A protein surface that mixes charged and polar side chains with leucines and aromatic rings poses a chemical problem: a binder must cover the greasy parts while replacing the hydrogen bonds that buried polar groups would have made with water. Here that surface belongs to DNA polymerase subunit beta from Rhodoferax sp., and the binder is an antibody Fv. All structures and outcomes described are model predictions, and none comes from an experiment.

Target sequence: MHTSLVSQLPDISALCEKYGAAHLELFGSATGAEFNPDSSDFDFLVELDTQIPGSRAKRWTELADALEQLLGRHVDLVNPCYIRNPYFLQAVNNSRTLIYDRQNTKAAG

Starting Fv: VH: EVQLQQSGPELVKPGASVKMSCKASGYNFNRGAMNWVKQSHGKSLEWIGRILPITGLEFYNQKFKGKATLTVDKSSRTAHMELRSLTSADSALYFCVRILYNYDNITEYWGQGTTVTVSS VL: DILLTQSPAILSVSPGERVSFSCRASQSVLKVLHWYQQRTNGSPRLVIKYASTLDSGIPSRFSGSGSGTDFTLSINSVESEDIADYYCQQVLGYPYTFGGGTKLEIK

Folding the sequences together gives this model.
Amino acid sequence: MHTSLVSQLPDISALCEKYGAAHLELFGSATGAEFNPDSSDFDFLVELDTQIPGSRAKRWTELADALEQLLGRHVDLVNPCYIRNPYFLQAVNNSRTLIYDRQNTKAAG
Amino acid sequence: EVQLQQSGPELVKPGASVKMSCKASGYNFNRGAMNWVKQSHGKSLEWIGRILPITGLEFYNQKFKGKATLTVDKSSRTAHMELRSLTSADSALYFCVRILYNYDNITEYWGQGTTVTVSS
Amino acid sequence: DILLTQSPAILSVSPGERVSFSCRASQSVLKVLHWYQQRTNGSPRLVIKYASTLDSGIPSRFSGSGSGTDFTLSINSVESEDIADYYCQQVLGYPYTFGGGTKLEIK
């Protein structure tokens, strides 16, 4: 994980809390893994808390936008439940790194 | 080109409050973060806190909780810091610091500073 | 709070000499440490980011090294424009903290 991203973990955790994410993981080139050589994007696996009232689609979009504005790069949010390509799934699993978990928020970093 | 213009010097009495501004130009105001830093007479630097303009989320050094309040006004592209219950210990130079992130890199812009003098 | 201790308080060198500034953290900050230069009546200016990366526009005579708890800023051939106070800052965890500074003087 890049040093600049480590310094932003408290901010990322606060955004996850604000928008009701249950789990957030980084994957792809931002982790230092060789999934996608294009390093222009941040790729996150995200699971939103289903017990929070309101639109999950709106929370998804707002979380992505807030992360983009914070991190200065385009952000792709991926729901792990929808990954069907086995080569993509294998690459994701080889690089995925925990960023935020609702039950362990104070230990992130 | 990013520029930060801070409000002018303040001469205030003990117990009063002061609100200073940091106006940003030449960039997307919602990006990155805005920090505030105190520089005391002995040249020591202290981080007061940080605000994320996109959401208004605030983070404070525990030392400054209750003393400082950070806000942003997106429409005027201005960040504000209010200091309350001023004492002589609050006399210092206060900087706003704009931090823009770009993957493995950062760019920082510092305002010129606002001097606060608390006198009896 | 992560304490940053800079030593010495004052460095006095002749023009063209190599100088090194020390910053020691009370616990590991990985490489999440910045170095700033502040000239008289000026705002701080980022010199080295993330322990070793030179900021844009900073002369190549500046360099940074270290990780964990011990960090060094170096100027390999000091020039008169380098007269300033130098500060380290950790930005790994809240509260962000600065060192007490080292003043560079030219003999």

Binder residues are marked HC (heavy chain) or LC (light chain), unmarked residues are the target's, and numbering runs sequentially along each chain. Each step alters the template, meaning the best design so far.

The first substitution is HC D104L, in CDR-H3, where the aspartate rests against target H2. The result is far superior by the score and becomes the template. The leucine keeps that contact, reaches F35 and F42, and hydrogen-bonds to S4 through its backbone. Neighbouring HC Y103 gives up its own S4 bond and its packing against H2, but gains a backbone hydrogen bond with L71. A hydrocarbon side chain probably suits the two phenylalanines better than a carboxylate, which is costly to strip of water.

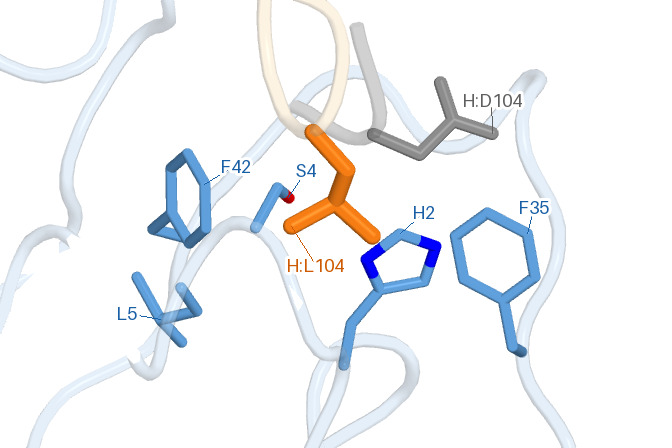
HC D104L is shown with the old side chain in gray, the new one in orange, and target H2, S4, F35 and F42 in blue. Throughout, dashed lines are the polar contacts of just the one model drawn; the text goes by what most predictions agree on, which may be fewer bonds.

LC L30Q changes a CDR-L1 leucine that only grazes V6. The score is essentially unchanged, and the template stays. Glutamine grazes V6 too, suggesting that this peripheral contact matters little.

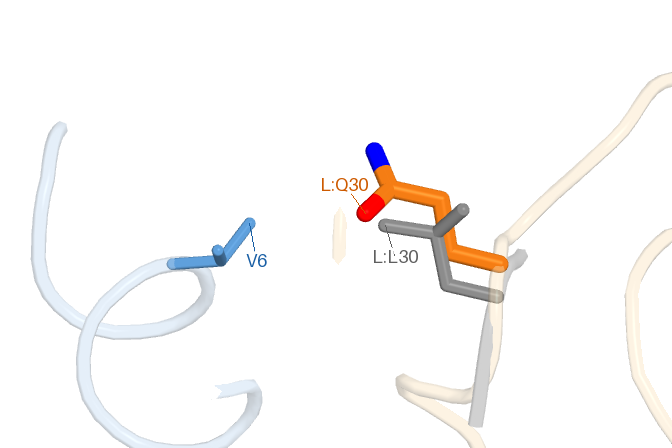
LC L30Q is shown beside target V6.

LC Y94Q replaces a CDR-L3 tyrosine that lies against P10 and hydrogen-bonds to D11. This design is inferior by the score. Glutamine loses the bond and hardly reaches P10, while HC Y103 loses A30 and LC V32 loses S7. The tyrosine seems useful both for its flat ring and for where that ring places the hydroxyl.

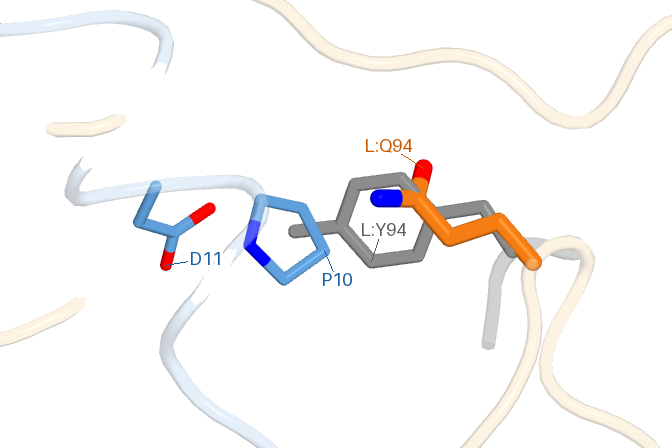
LC Y94Q is shown with target P10 and D11.

The next step combines HC R31I, HC L57V and HC N102E. The CDR-H1 arginine brushes Q69 and G72, the CDR-H2 leucine covers helical A14, L15 and K18, and the CDR-H3 asparagine hydrogen-bonds to R73. By the score, the combination is far inferior. The Fv can no longer be placed reliably, so there are no new contacts to interpret and no single substitution to blame.

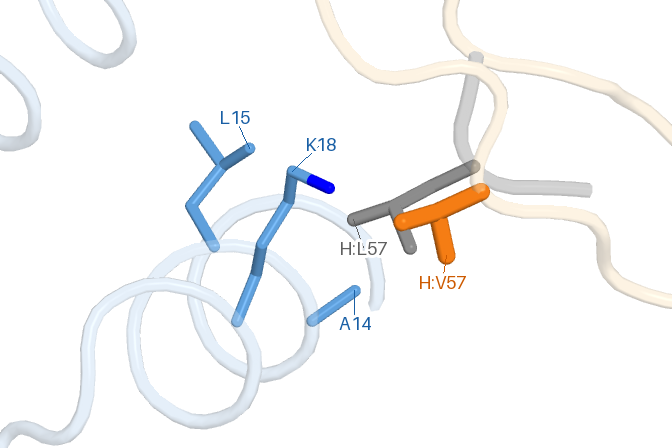
HC L57V is shown with target A14, L15 and K18.

HC L57F alone puts a ring where the leucine meets A14, L15 and K18. It proves far inferior by the score, and the predicted pose is uncertain. Phenylalanine may be too bulky against this helix, though no contacts are available to confirm that.

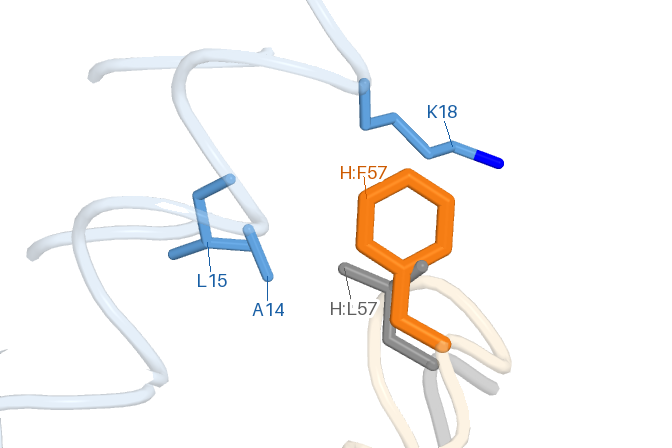
HC L57F appears beside target A14, L15 and K18.

HC N28P, HC Y103F and LC Y50P come together. HC N28 hydrogen-bonds to Q69, and LC Y50, in CDR-L2, leans on T3 and S4. HC Y103 hydrogen-bonds to S29, touches A30, F35, P37, F42 and R73, and pairs its backbone with L71. The design is far inferior by the score. HC P28 has no stable contact, LC P50 keeps only T3, and HC F103 loses S29 and P37. Lost hydrogen bonds or proline's backbone constraints could each be responsible.

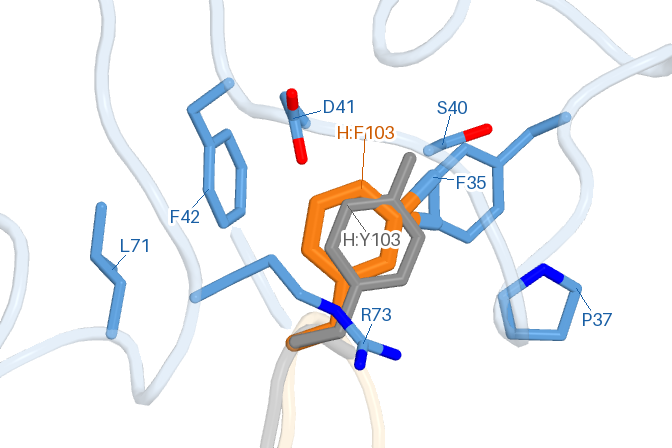
HC Y103F is shown among target F35, P37, F42, L71 and R73.

HC Y103E exchanges the same tyrosine, with its S29 bond and broad packing around F35 and F42, for an acid. It is far inferior by the score and yields no dependable pose. Although R73 is nearby, a charge among these hydrophobic residues plausibly costs more than a salt bridge could repay.

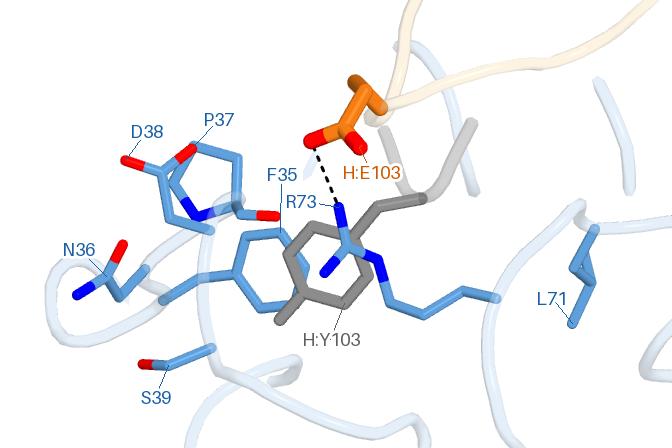
HC Y103E is shown with target F35, P37, D38, L71 and R73.

HC Y103G removes the side chain that reaches S29, A30, F35, P37, F42 and R73. This variant is superior by the score, so the glycine joins HC L104 in the template. Only the backbone hydrogen bond with L71 remains, and the contacts do not explain the gain. Perhaps glycine's small size and flexibility let the loop settle with less strain.

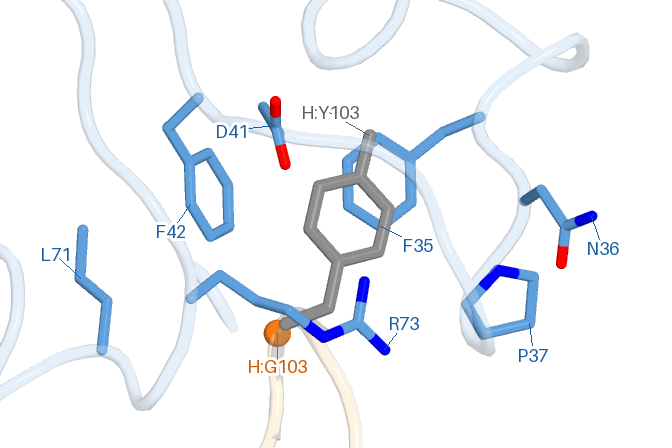
HC Y103G appears with target F35, P37, F42, L71 and R73.

HC Y101P alters a CDR-H3 tyrosine lying across Q8, L70 and L71. The outcome is inferior by the score. Proline retains Q8 and L71 but loses L70, probably because it is shorter, and it may also restrict the loop.

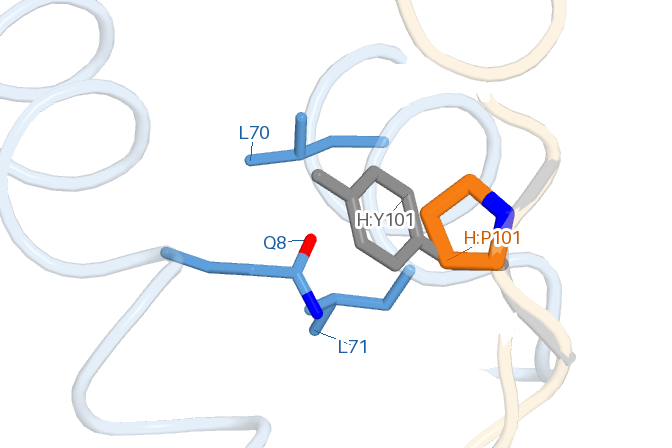
HC Y101P is shown with target Q8, L70 and L71.

Another step joins HC F59L, HC N102Y and HC G103A. In the template, the CDR-H2 phenylalanine touches A14, the asparagine bonds to R73, and the glycine bonds to the L71 backbone. Together they are far inferior by the score. No trustworthy pose emerges, and crowding in CDR-H3 is only one possible cause.

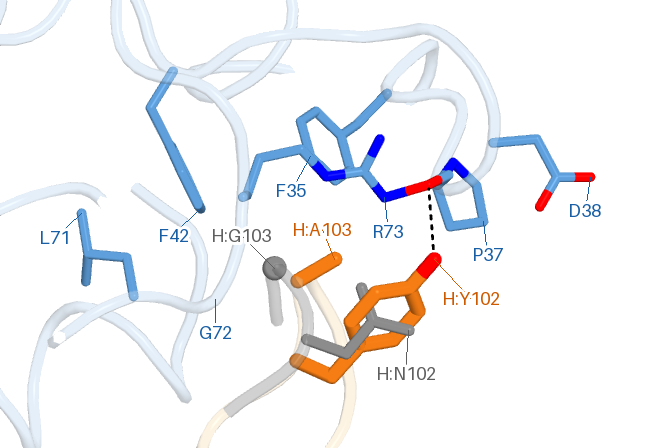
HC G103A and HC N102Y are shown near target F35, P37, F42, L71 and R73.

HC T55V, HC L57I and LC L30E follow. The CDR-H2 threonine contacts K18 and Y19, HC L57 covers A14, L15 and K18, and LC L30 skims V6. By the score, this set is inferior. The valine adds L15, the isoleucine keeps only A14, and the glutamate finds no steady partner. HC F59 loses A14 and CDR-H1 rearranges, with HC G32 moving its backbone bond from Q69 to L70. The heavy chain appears to sit differently, for reasons that cannot be assigned to one substitution.

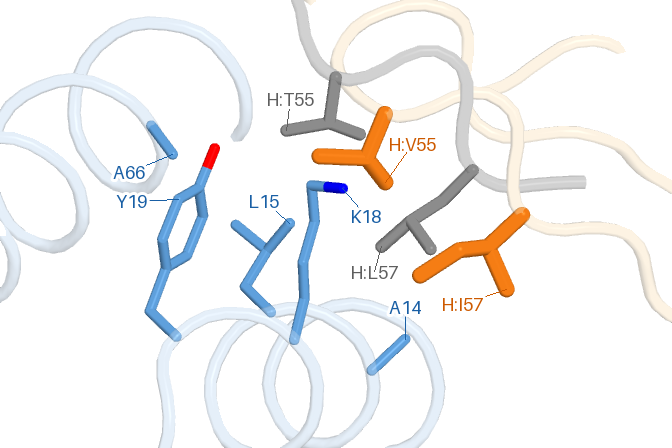
HC T55V and HC L57I are shown with target A14, L15, K18 and Y19.

Next come HC N30T, HC I54A and HC I106M. The CDR-H1 asparagine rests on Q69, HC I54 in CDR-H2 touches A66 and Q69, and HC I106 in CDR-H3 has no lasting target contact. The design is superior by the score, and all three substitutions enter the template. HC T30 now hydrogen-bonds to Q69 in place of HC N28, and HC R31 settles against Q69. The alanine keeps Q69 but loses A66, while the methionine stays off the target. A better fit around Q69 is a reasonable inference, but the credit belongs to the group.

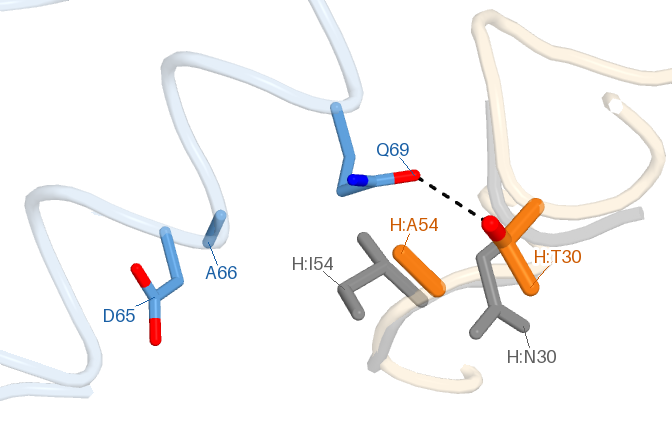
HC I54A and HC N30T are shown with target D65, A66 and Q69.

HC N28S, HC L57I and HC I99T are then combined. Of the old residues, only the leucine steadily touches the target, at A14 and L15. The score is about level, and the template is kept. Isoleucine holds both contacts and adds K18, the other two remain uninvolved, and HC R31 loses Q69. Isoleucine therefore seems tolerable here, at least in this company.

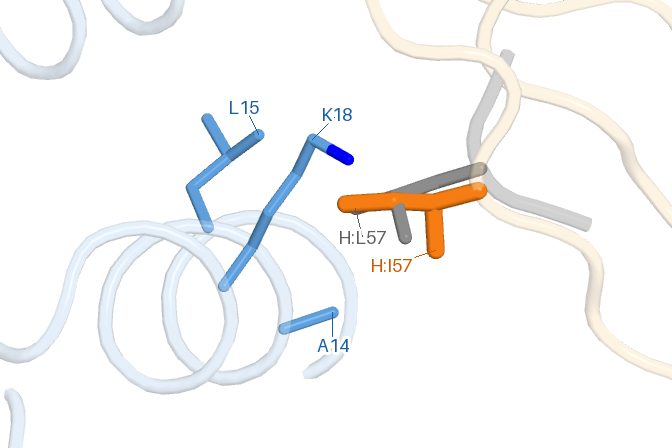
HC L57I is shown against target A14, L15 and K18.

HC G103L adds a hydrophobic side chain where glycine makes only its backbone bond with L71. The variant is far inferior by the score. Leucine reaches F35, F42 and R73, but the L71 bond disappears, HC L104 loses F42 and its S4 bond, and HC R31 loses Q69. The adjacent leucines probably compete for one patch, displacing the backbone.

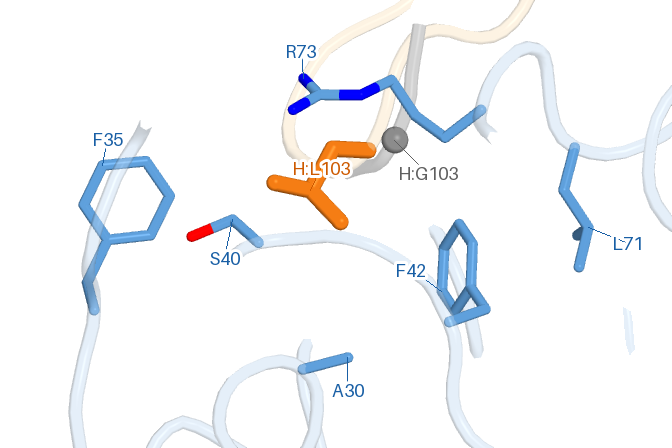
HC G103L is shown among target A30, F35, F42, L71 and R73.

LC G93S changes a CDR-L3 glycine with no stable target contact. It is comparable by the score and is not carried forward. Serine also finds no partner, which likely explains the indifference.

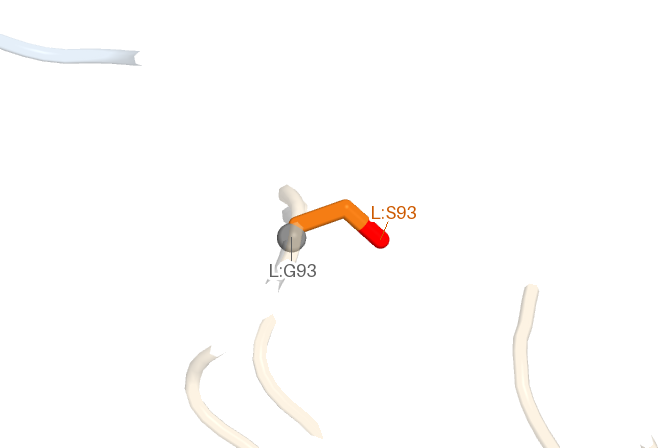
LC G93S is shown with no target residue near enough to draw.

HC T55V, now alone, swaps a hydroxyl for a methyl beside K18 and Y19. The score scarcely moves, and the template stands. Valine touches the same residues, so shape seems to matter more than the hydroxyl.

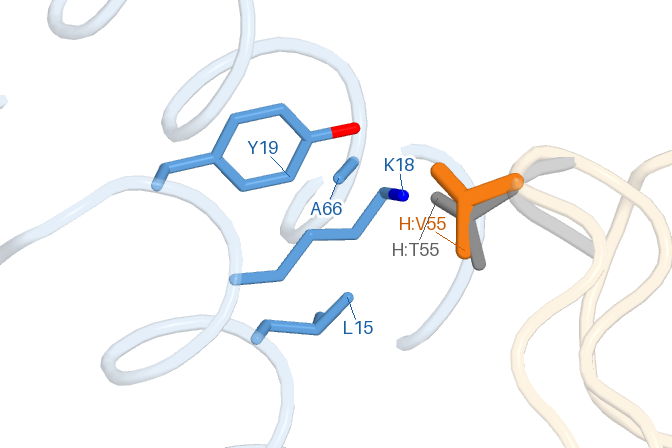
HC T55V appears with target L15, K18, Y19 and A66.

HC G103S, LC V32P and LC Y50F are made together. The glycine bonds to the L71 backbone, the CDR-L1 valine touches S7, and the tyrosine lies on T3 and S4 while hydrogen-bonding to S7. This design is far inferior by the score. Serine contacts F35, P37 and F42 and bonds to the P37 backbone, but the L71 bond is gone. Proline only brushes T3 and S7, and phenylalanine keeps just S4. Losses on either chain could account for the decline.

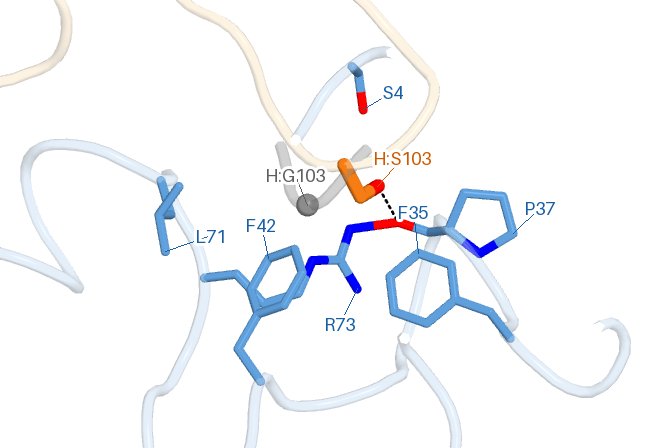
HC G103S is shown with target F35, P37, F42, L71 and R73.

The best design overall carries HC N30T, HC I54A, HC Y103G, HC D104L and HC I106M, with the light chain unchanged. It is far superior to the start by the score, and its interface is predicted with confidence.

Final Fv: VH: EVQLQQSGPELVKPGASVKMSCKASGYNFTRGAMNWVKQSHGKSLEWIGRILPATGLEFYNQKFKGKATLTVDKSSRTAHMELRSLTSADSALYFCVRILYNGLNMTEYWGQGTTVTVSS VL: DILLTQSPAILSVSPGERVSFSCRASQSVLKVLHWYQQRTNGSPRLVIKYASTLDSGIPSRFSGSGSGTDFTLSINSVESEDIADYYCQQVLGYPYTFGGGTKLEIK

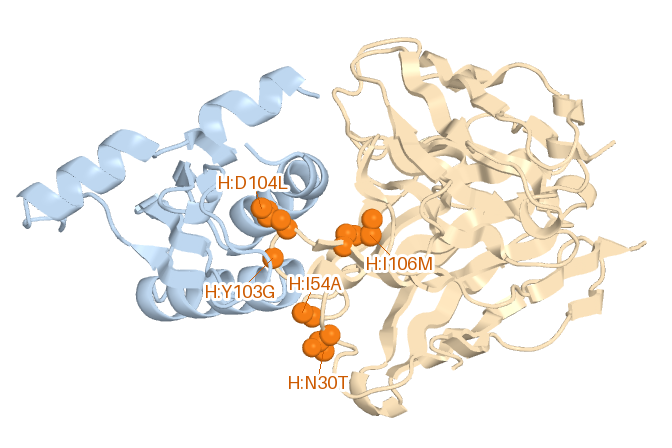
The whole final complex is shown with the target in pale blue, the binder in pale orange, and side chains that differ from the start as orange spheres.

Against this target, the predictions favor a CDR-H3 with leucine at HC 104 covering F35 and F42, and glycine at HC 103, with their backbones bonded to S4 and L71 respectively. Tyrosines are preferred to the alternatives tried at HC 101, across Q8, L70 and L71, and at LC 94, against P10 and D11. HC 57 suits a medium aliphatic side chain, and HC 55 accepts threonine or valine. Around Q69, HC T30 and HC A54 are favored as a set with HC M106. The best model also retains the HC R50 salt bridge to D11 and hydrogen bonds from HC G32 to Q69, HC N102 to R73 and LC Y50 to S7, though none is tested alone.

The predictions argue against acids at HC 103 or HC 104, phenylalanine at HC 57, and proline at HC 101. They also disfavor gaining side-chain contacts at HC 103 at the expense of the loop's backbone hydrogen bonds.